# Shaping a minibinder against a thioredoxin-like fold

The target is a thioredoxin-like fold domain-containing protein from Planctomycetia.

Target sequence: MERIVAGVIRWAVLAAIFSPTAKCLGDSPSAATDHAKPLFKHHSYPDAWTAAQESNKPILVYVTMPQCPHCTKMLDGTYGCAEVSEMVTGSFETLEASRYTHALLVEKLHIKWYPSTVLVGSNNKVLDMIEGYVDSETFKRRLQLGIASANNSTQTR

Starting minibinder: QFYPYDEKGEKAFILDVLRYEYGLDPDDPAYARAYALVKAHRARLAAIEARYPPDPDDWFPYGYADDPAHFRELRELYRERERNKAEILA

Every structure and binding outcome described here is a computational prediction, not a measurement.

## Helix 1, helix 3 and the binder's loop

The first step is p.Tyr62Phe + p.Tyr78Glu + p.Arg79Glu + p.Arg81Ala. This form is predicted to perform far worse than its parent, the best design so far. In the parent, loop residue Tyr62 rests against the target's Tyr45 and Leu104. On helix 3, Tyr78 and Arg81 touch target Ser44 and Thr101, while Arg79 forms a salt bridge with target Asp47. Glu79 might repel that aspartate, but the variant has no reliable pose, and no single substitution can be blamed.

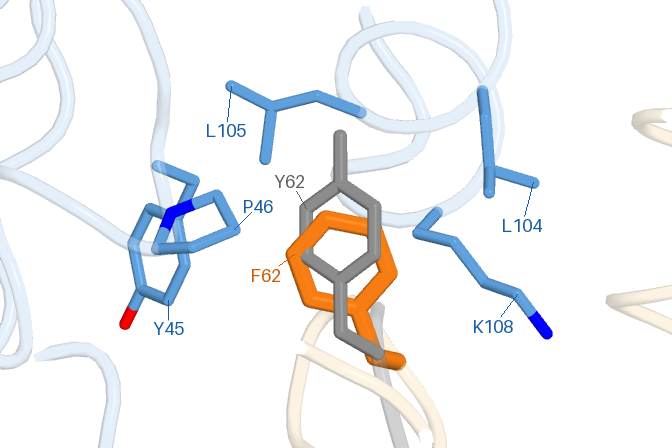
Binder p.Tyr62Phe, with the old side chain in gray, the new one in orange, and target Tyr45, Pro46, Leu104, Leu105 and Lys108 in blue. Only one of the repeated predictions is pictured each time, with dashes for its possible hydrogen bonds; a bond that most other predictions lack is treated as absent in the text.

If p.Glu21Tyr were made, binding would probably be compromised. Glu21, on helix 1, hydrogen-bonds to the target's Ser98 and Thr101 and lies against its Tyr100. A bulky ring may struggle to reproduce those bonds, though the variant cannot be placed with confidence.

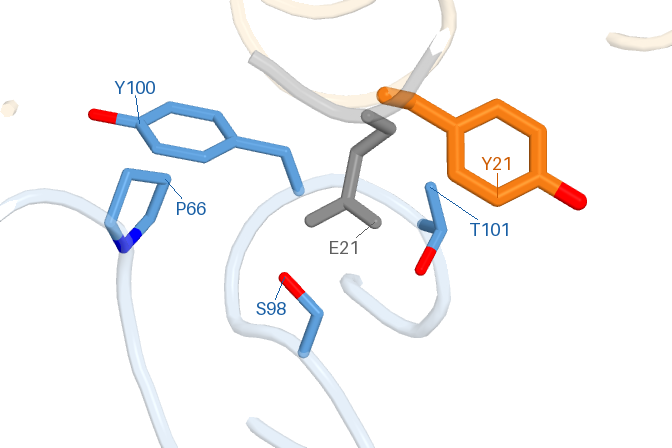
Binder p.Glu21Tyr beside target Pro66, Ser98, Tyr100 and Thr101.

The p.Tyr64Glu + p.Tyr78His variant is predicted to bind far worse. The parent's Tyr64 has no steady target contact, and its Tyr78 leans on target Ser44. Both variants that replace Tyr78 fare badly, but neither isolates it or yields a dependable pose.

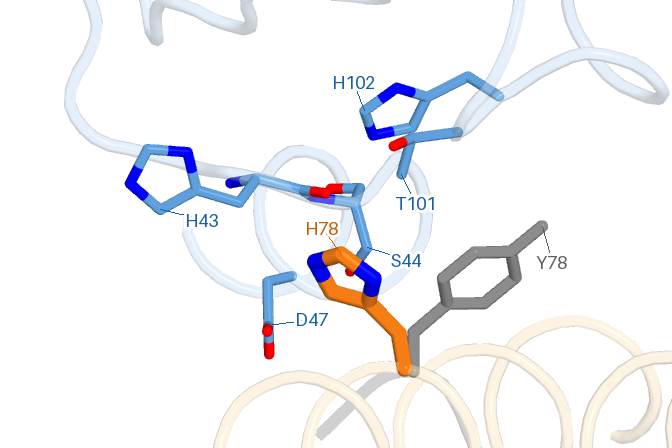
Binder p.Tyr78His laid onto the parent's pose, near target His43, Ser44 and Asp47.

Should the binder carry p.Asp58Glu, its predicted affinity will hold about steady. Loop residue Asp58 only grazes target Arg157, whereas the longer glutamate hydrogen-bonds to target Asn124 and pairs with target Lys125. These bonds may merely repay the cost of shedding water. The parent stays.

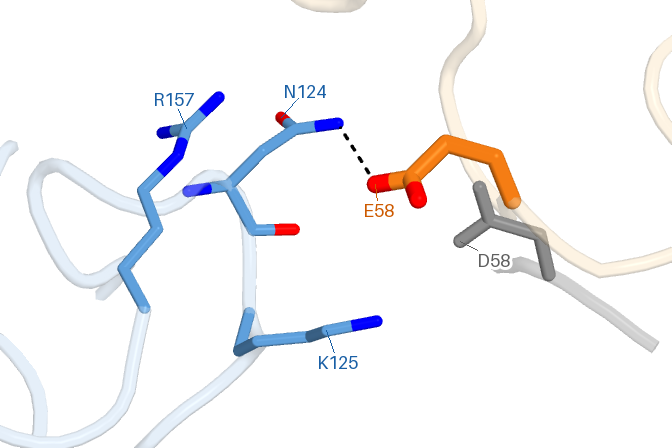
Binder p.Asp58Glu with target Asn124, Lys125 and Arg157.

Against the parent, p.Glu21Lys + p.Pro54Ile + p.Pro61Lys + p.Arg75Met likely loses heavily on predicted binding. It reverses the charge of binder Glu21 and removes the group with which Arg75 hydrogen-bonds to target Thr50. It also replaces two rigid loop prolines: Pro54 brushes target Lys108, and Pro61 sits against target Leu105 and Lys108. No trustworthy pose emerges, and these effects cannot be separated.

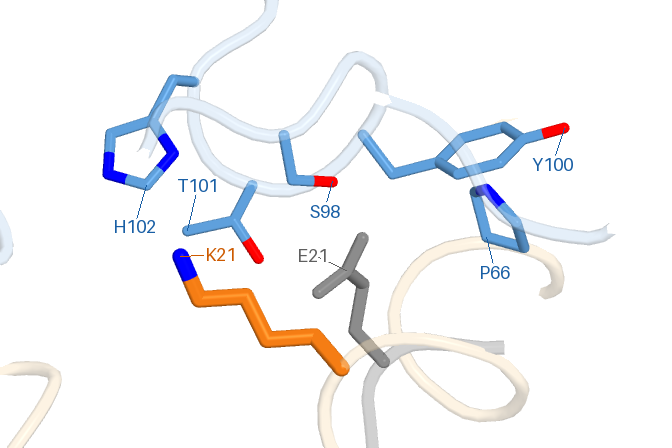
Binder p.Glu21Lys laid onto the parent's pose, near target Ser98, Tyr100 and Thr101.

If p.Arg79Asn goes ahead, the parent is expected to remain by far the better binder. Short, neutral asparagine cannot replace the salt bridge to target Asp47. Although the variant's placement is uncertain, this lone substitution suggests that the charge pair matters greatly.

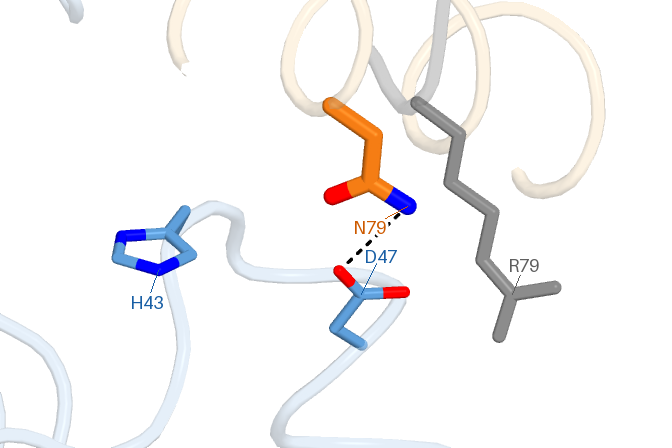
Binder p.Arg79Asn with target His43 and Asp47.

The p.Glu21Leu form is predicted to perform far worse than the parent, and finds no convincing pose. Leucine is close to glutamate in size, but its side chain cannot hydrogen-bond to target Ser98 or Thr101. Hydrophobic bulk alone seems a poor match for those hydroxyls.

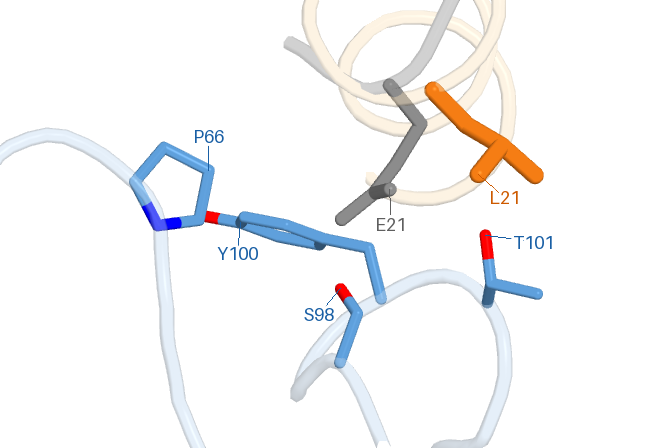
Binder p.Glu21Leu laid onto the parent's pose, near target Ser98, Tyr100 and Thr101.

## Aromatic contacts around the target's Trp49 and Asn124

If p.Trp59Gly + p.Phe71Tyr were made, modelled binding would probably suffer. Binder Trp59 covers the target's Leu109, Val120, Asn124 and Val126 and hydrogen-bonds to the Asn124 backbone, while binder Phe71 meets target Trp49. Glycine removes a ring and may loosen the loop, and tyrosine adds a hydroxyl that needs accommodating. Either could be responsible, and the new pose is unresolved.

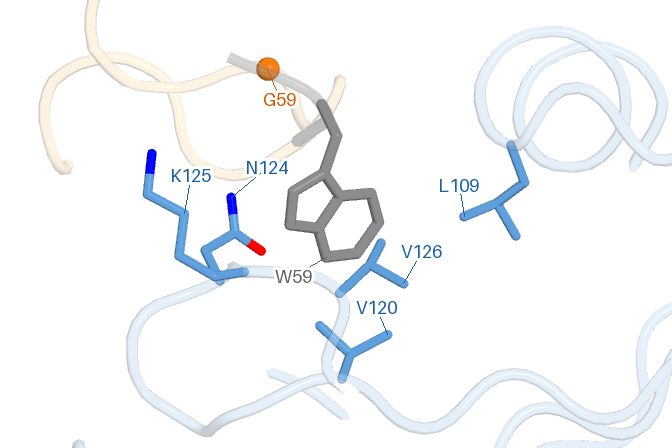
Binder p.Trp59Gly with target Leu109, Val120, Asn124 and Val126.

The p.Tyr20Glu + p.Asp58Gln + p.Asp66Asn + p.Phe71Met variant is predicted to bind better, and becomes the parent. Glu20 keeps the tyrosine's contacts with target Pro66 and Tyr100 but lets go of Gln67. Gln58 has no steady partner, and Asn66 now skims target Trp49, Asn123 and Asn124. Flexible Met71 reaches target Pro46 as well as Trp49.

The binder's loop also adjusts: Phe60 gains target Val120, while Trp59 loses its backbone hydrogen bond and its hold on target Leu109 and Val120. Improved packing may contribute, but the credit belongs to the set.

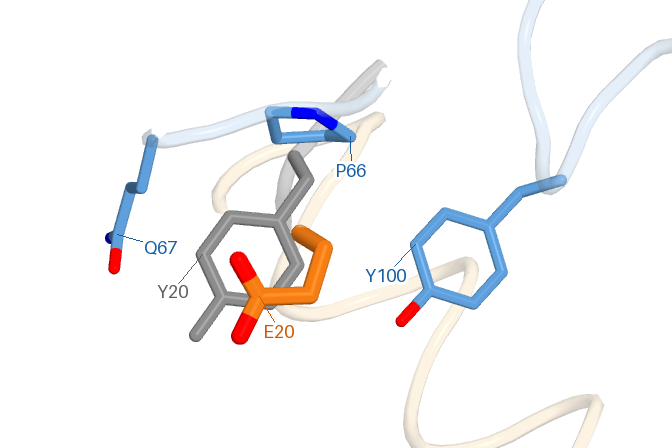
Binder p.Tyr20Glu with target Pro66, Gln67 and Tyr100.

Should the binder carry p.Glu21Asp + p.Phe60Ile, its computed affinity will fall. The shorter Asp21 keeps a hydrogen bond to target Thr101 but loses those to Ser98 and the backbone of Tyr100 and Thr101. Binder Phe60 spans target Tyr45, Val120, Asn124 and Val126, whereas isoleucine touches only Asn124. Lost reach at either site could explain the decline.

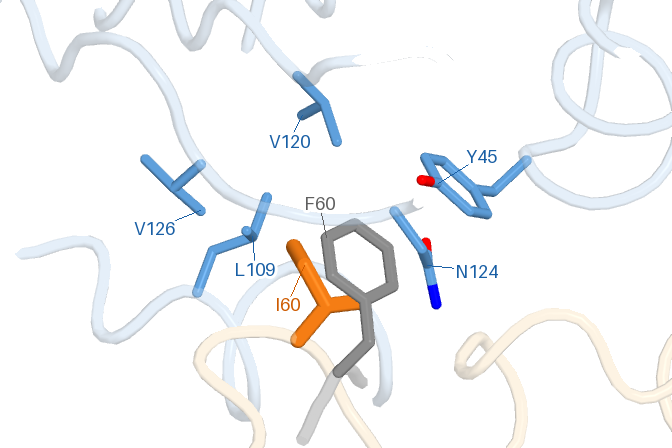
Binder p.Phe60Ile with target Tyr45, Val120, Asn124 and Val126.

## Around the target's His43, Lys108 and Lys125

Against the parent, p.Glu82Arg likely wins on predicted binding, and it is carried forward. In this parent, Glu82 on helix 3 has no lasting target contact. Arginine both lies against target His43 and hydrogen-bonds to it, plausibly because it is longer and ends in hydrogen-bond donors.

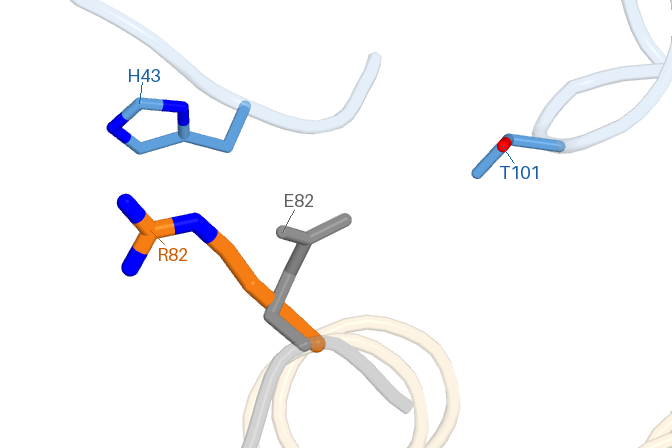
Binder p.Glu82Arg with target His43 and Thr101.

If p.Val17Thr + p.Trp59Asn goes ahead, the parent is predicted to be outperformed, so both substitutions are kept. Thr17 touches target Tyr100, as the similarly shaped valine does. Trp59 by now only brushes target Val126, and the smaller, polar asparagine settles against target Lys125.

Elsewhere, binder Glu21 regains hydrogen bonds to the backbone of target Tyr100 and Thr101, and binder Arg81 gains one to Thr101, although binder Glu49 loses its salt bridge with target Lys108. The benefit may therefore be partly indirect.

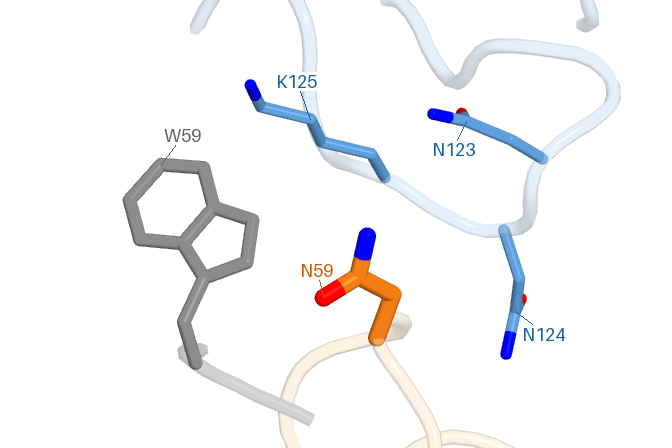
Binder p.Trp59Asn, with the old binder laid onto the new pose, near target Asn123, Asn124 and Lys125.

The p.Tyr64Ile form performs on a par with the parent in the predictions, and is not kept. Binder Tyr64 now rests on target Tyr45 and Pro46, while isoleucine makes no steady contact. The contacts do not explain why this loss is tolerated.

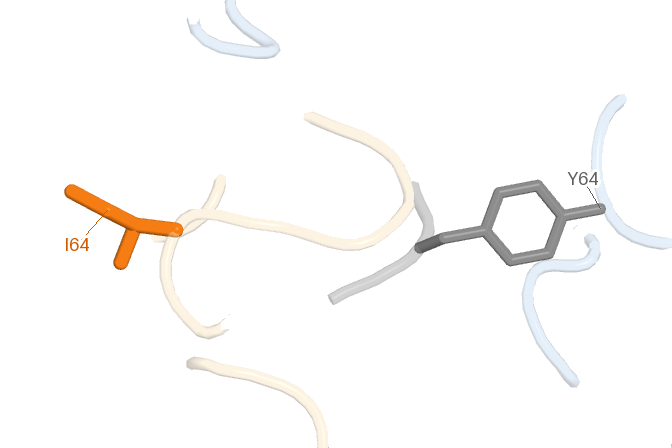
Binder p.Tyr64Ile, with the old binder laid onto the new pose.

If p.Tyr62Asp + p.Arg82Ile were made, binding would be expected to weaken. Asp62 trades the ring's packing against target Lys108 for a backbone hydrogen bond, and Ile82 touches target His43 without bonding to it. The binder also loses Arg75's salt bridge to target Asp47 and Arg81's hydrogen bond to target Thr101. Gains elsewhere, including the restored bridge from Glu49 to target Lys108, apparently fall short.

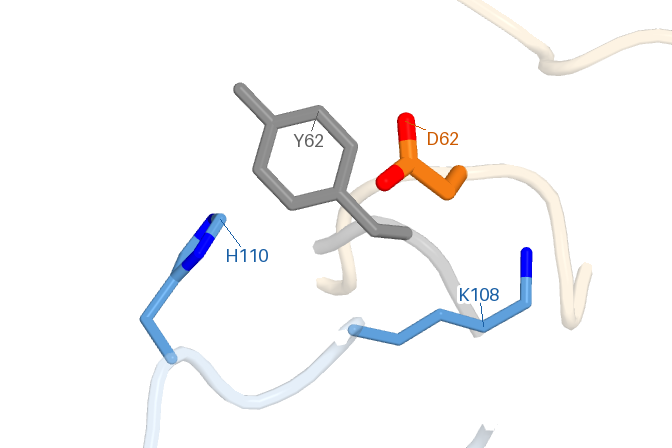
Binder p.Tyr62Asp with target Lys108 and His110.

## Helix 1 and the target's Tyr100 loop

The p.Glu21Tyr + p.Arg82Ile variant is predicted to bind about equally, and the parent stays. Both positions lose their hydrogen bonds, leaving Tyr21 against target Thr101 and Ile82 against target His43. The pose shifts: binder Phe13 and Thr17 leave target Tyr100, while binder Gln1 meets target Glu107 and binder Phe2 meets target Arg99 and Ala103. This new footing may explain why tyrosine is tolerated here, unlike in the starting design.

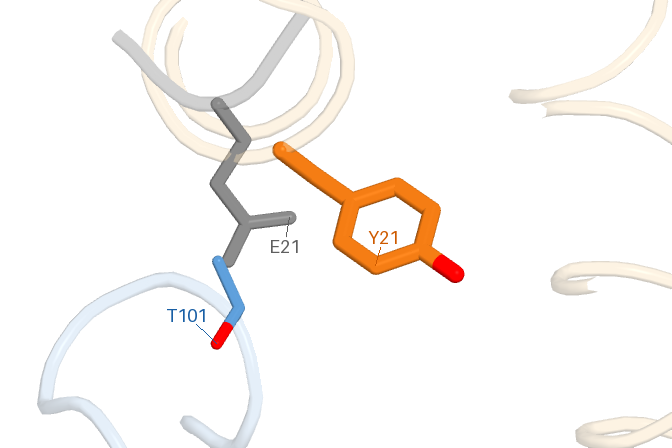
Binder p.Glu21Tyr, with the old binder laid onto the new pose, beside target Thr101.

Should the binder carry p.Phe13Leu + p.Leu74Tyr, its modelled affinity will drop. The smaller Leu13 keeps target Tyr100 but loses Ala103, while Tyr74 simply takes over leucine's contact with target Pro46. Among other rearrangements, binder Tyr62 moves from target Lys108 to Pro46, and binder Arg81 loses its hydrogen bond to target Thr101. Reduced coverage by helix 1 is a possible cause, but neither substitution is tested alone.

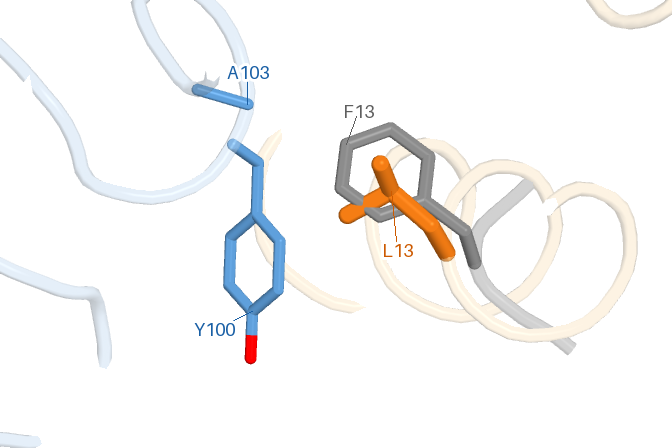
Binder p.Phe13Leu with target Tyr100 and Ala103.

## The whole interface

The best design carries p.Val17Thr + p.Tyr20Glu + p.Asp58Gln + p.Trp59Asn + p.Asp66Asn + p.Phe71Met + p.Glu82Arg. It is predicted to bind far better than the start, with a confidently modelled interface.

Final sequence: QFYPYDEKGEKAFILDTLREEYGLDPDDPAYARAYALVKAHRARLAAIEARYPPDPDQNFPYGYANDPAHMRELRELYRERRRNKAEILA

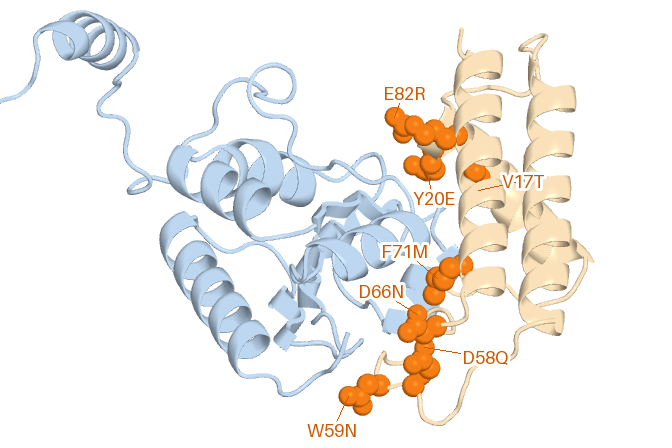
The final complex, with the target in pale blue, the binder in pale orange and side chains that differ from the start as orange spheres.

The predictions favor arginines on binder helix 3, most clearly Arg79 for target Asp47 and Arg82 for target His43. On helix 1, they favor Glu21, which reaches both hydroxyls and backbone in the target's Ser98–Thr101 stretch. With less certainty, because the evidence comes from combined substitutions, they favor keeping binder Phe13, Phe60, Tyr62 and Tyr78 for packing, with Met71 against target Pro46 and Trp49.

Binder positions 58 and 64 look more forgiving, and position 59 can do without tryptophan once its packing is gone. The changes to avoid are removing the positive charge at 79, putting leucine at 21, and probably shrinking the aromatic side chains at 13, 60 and 62.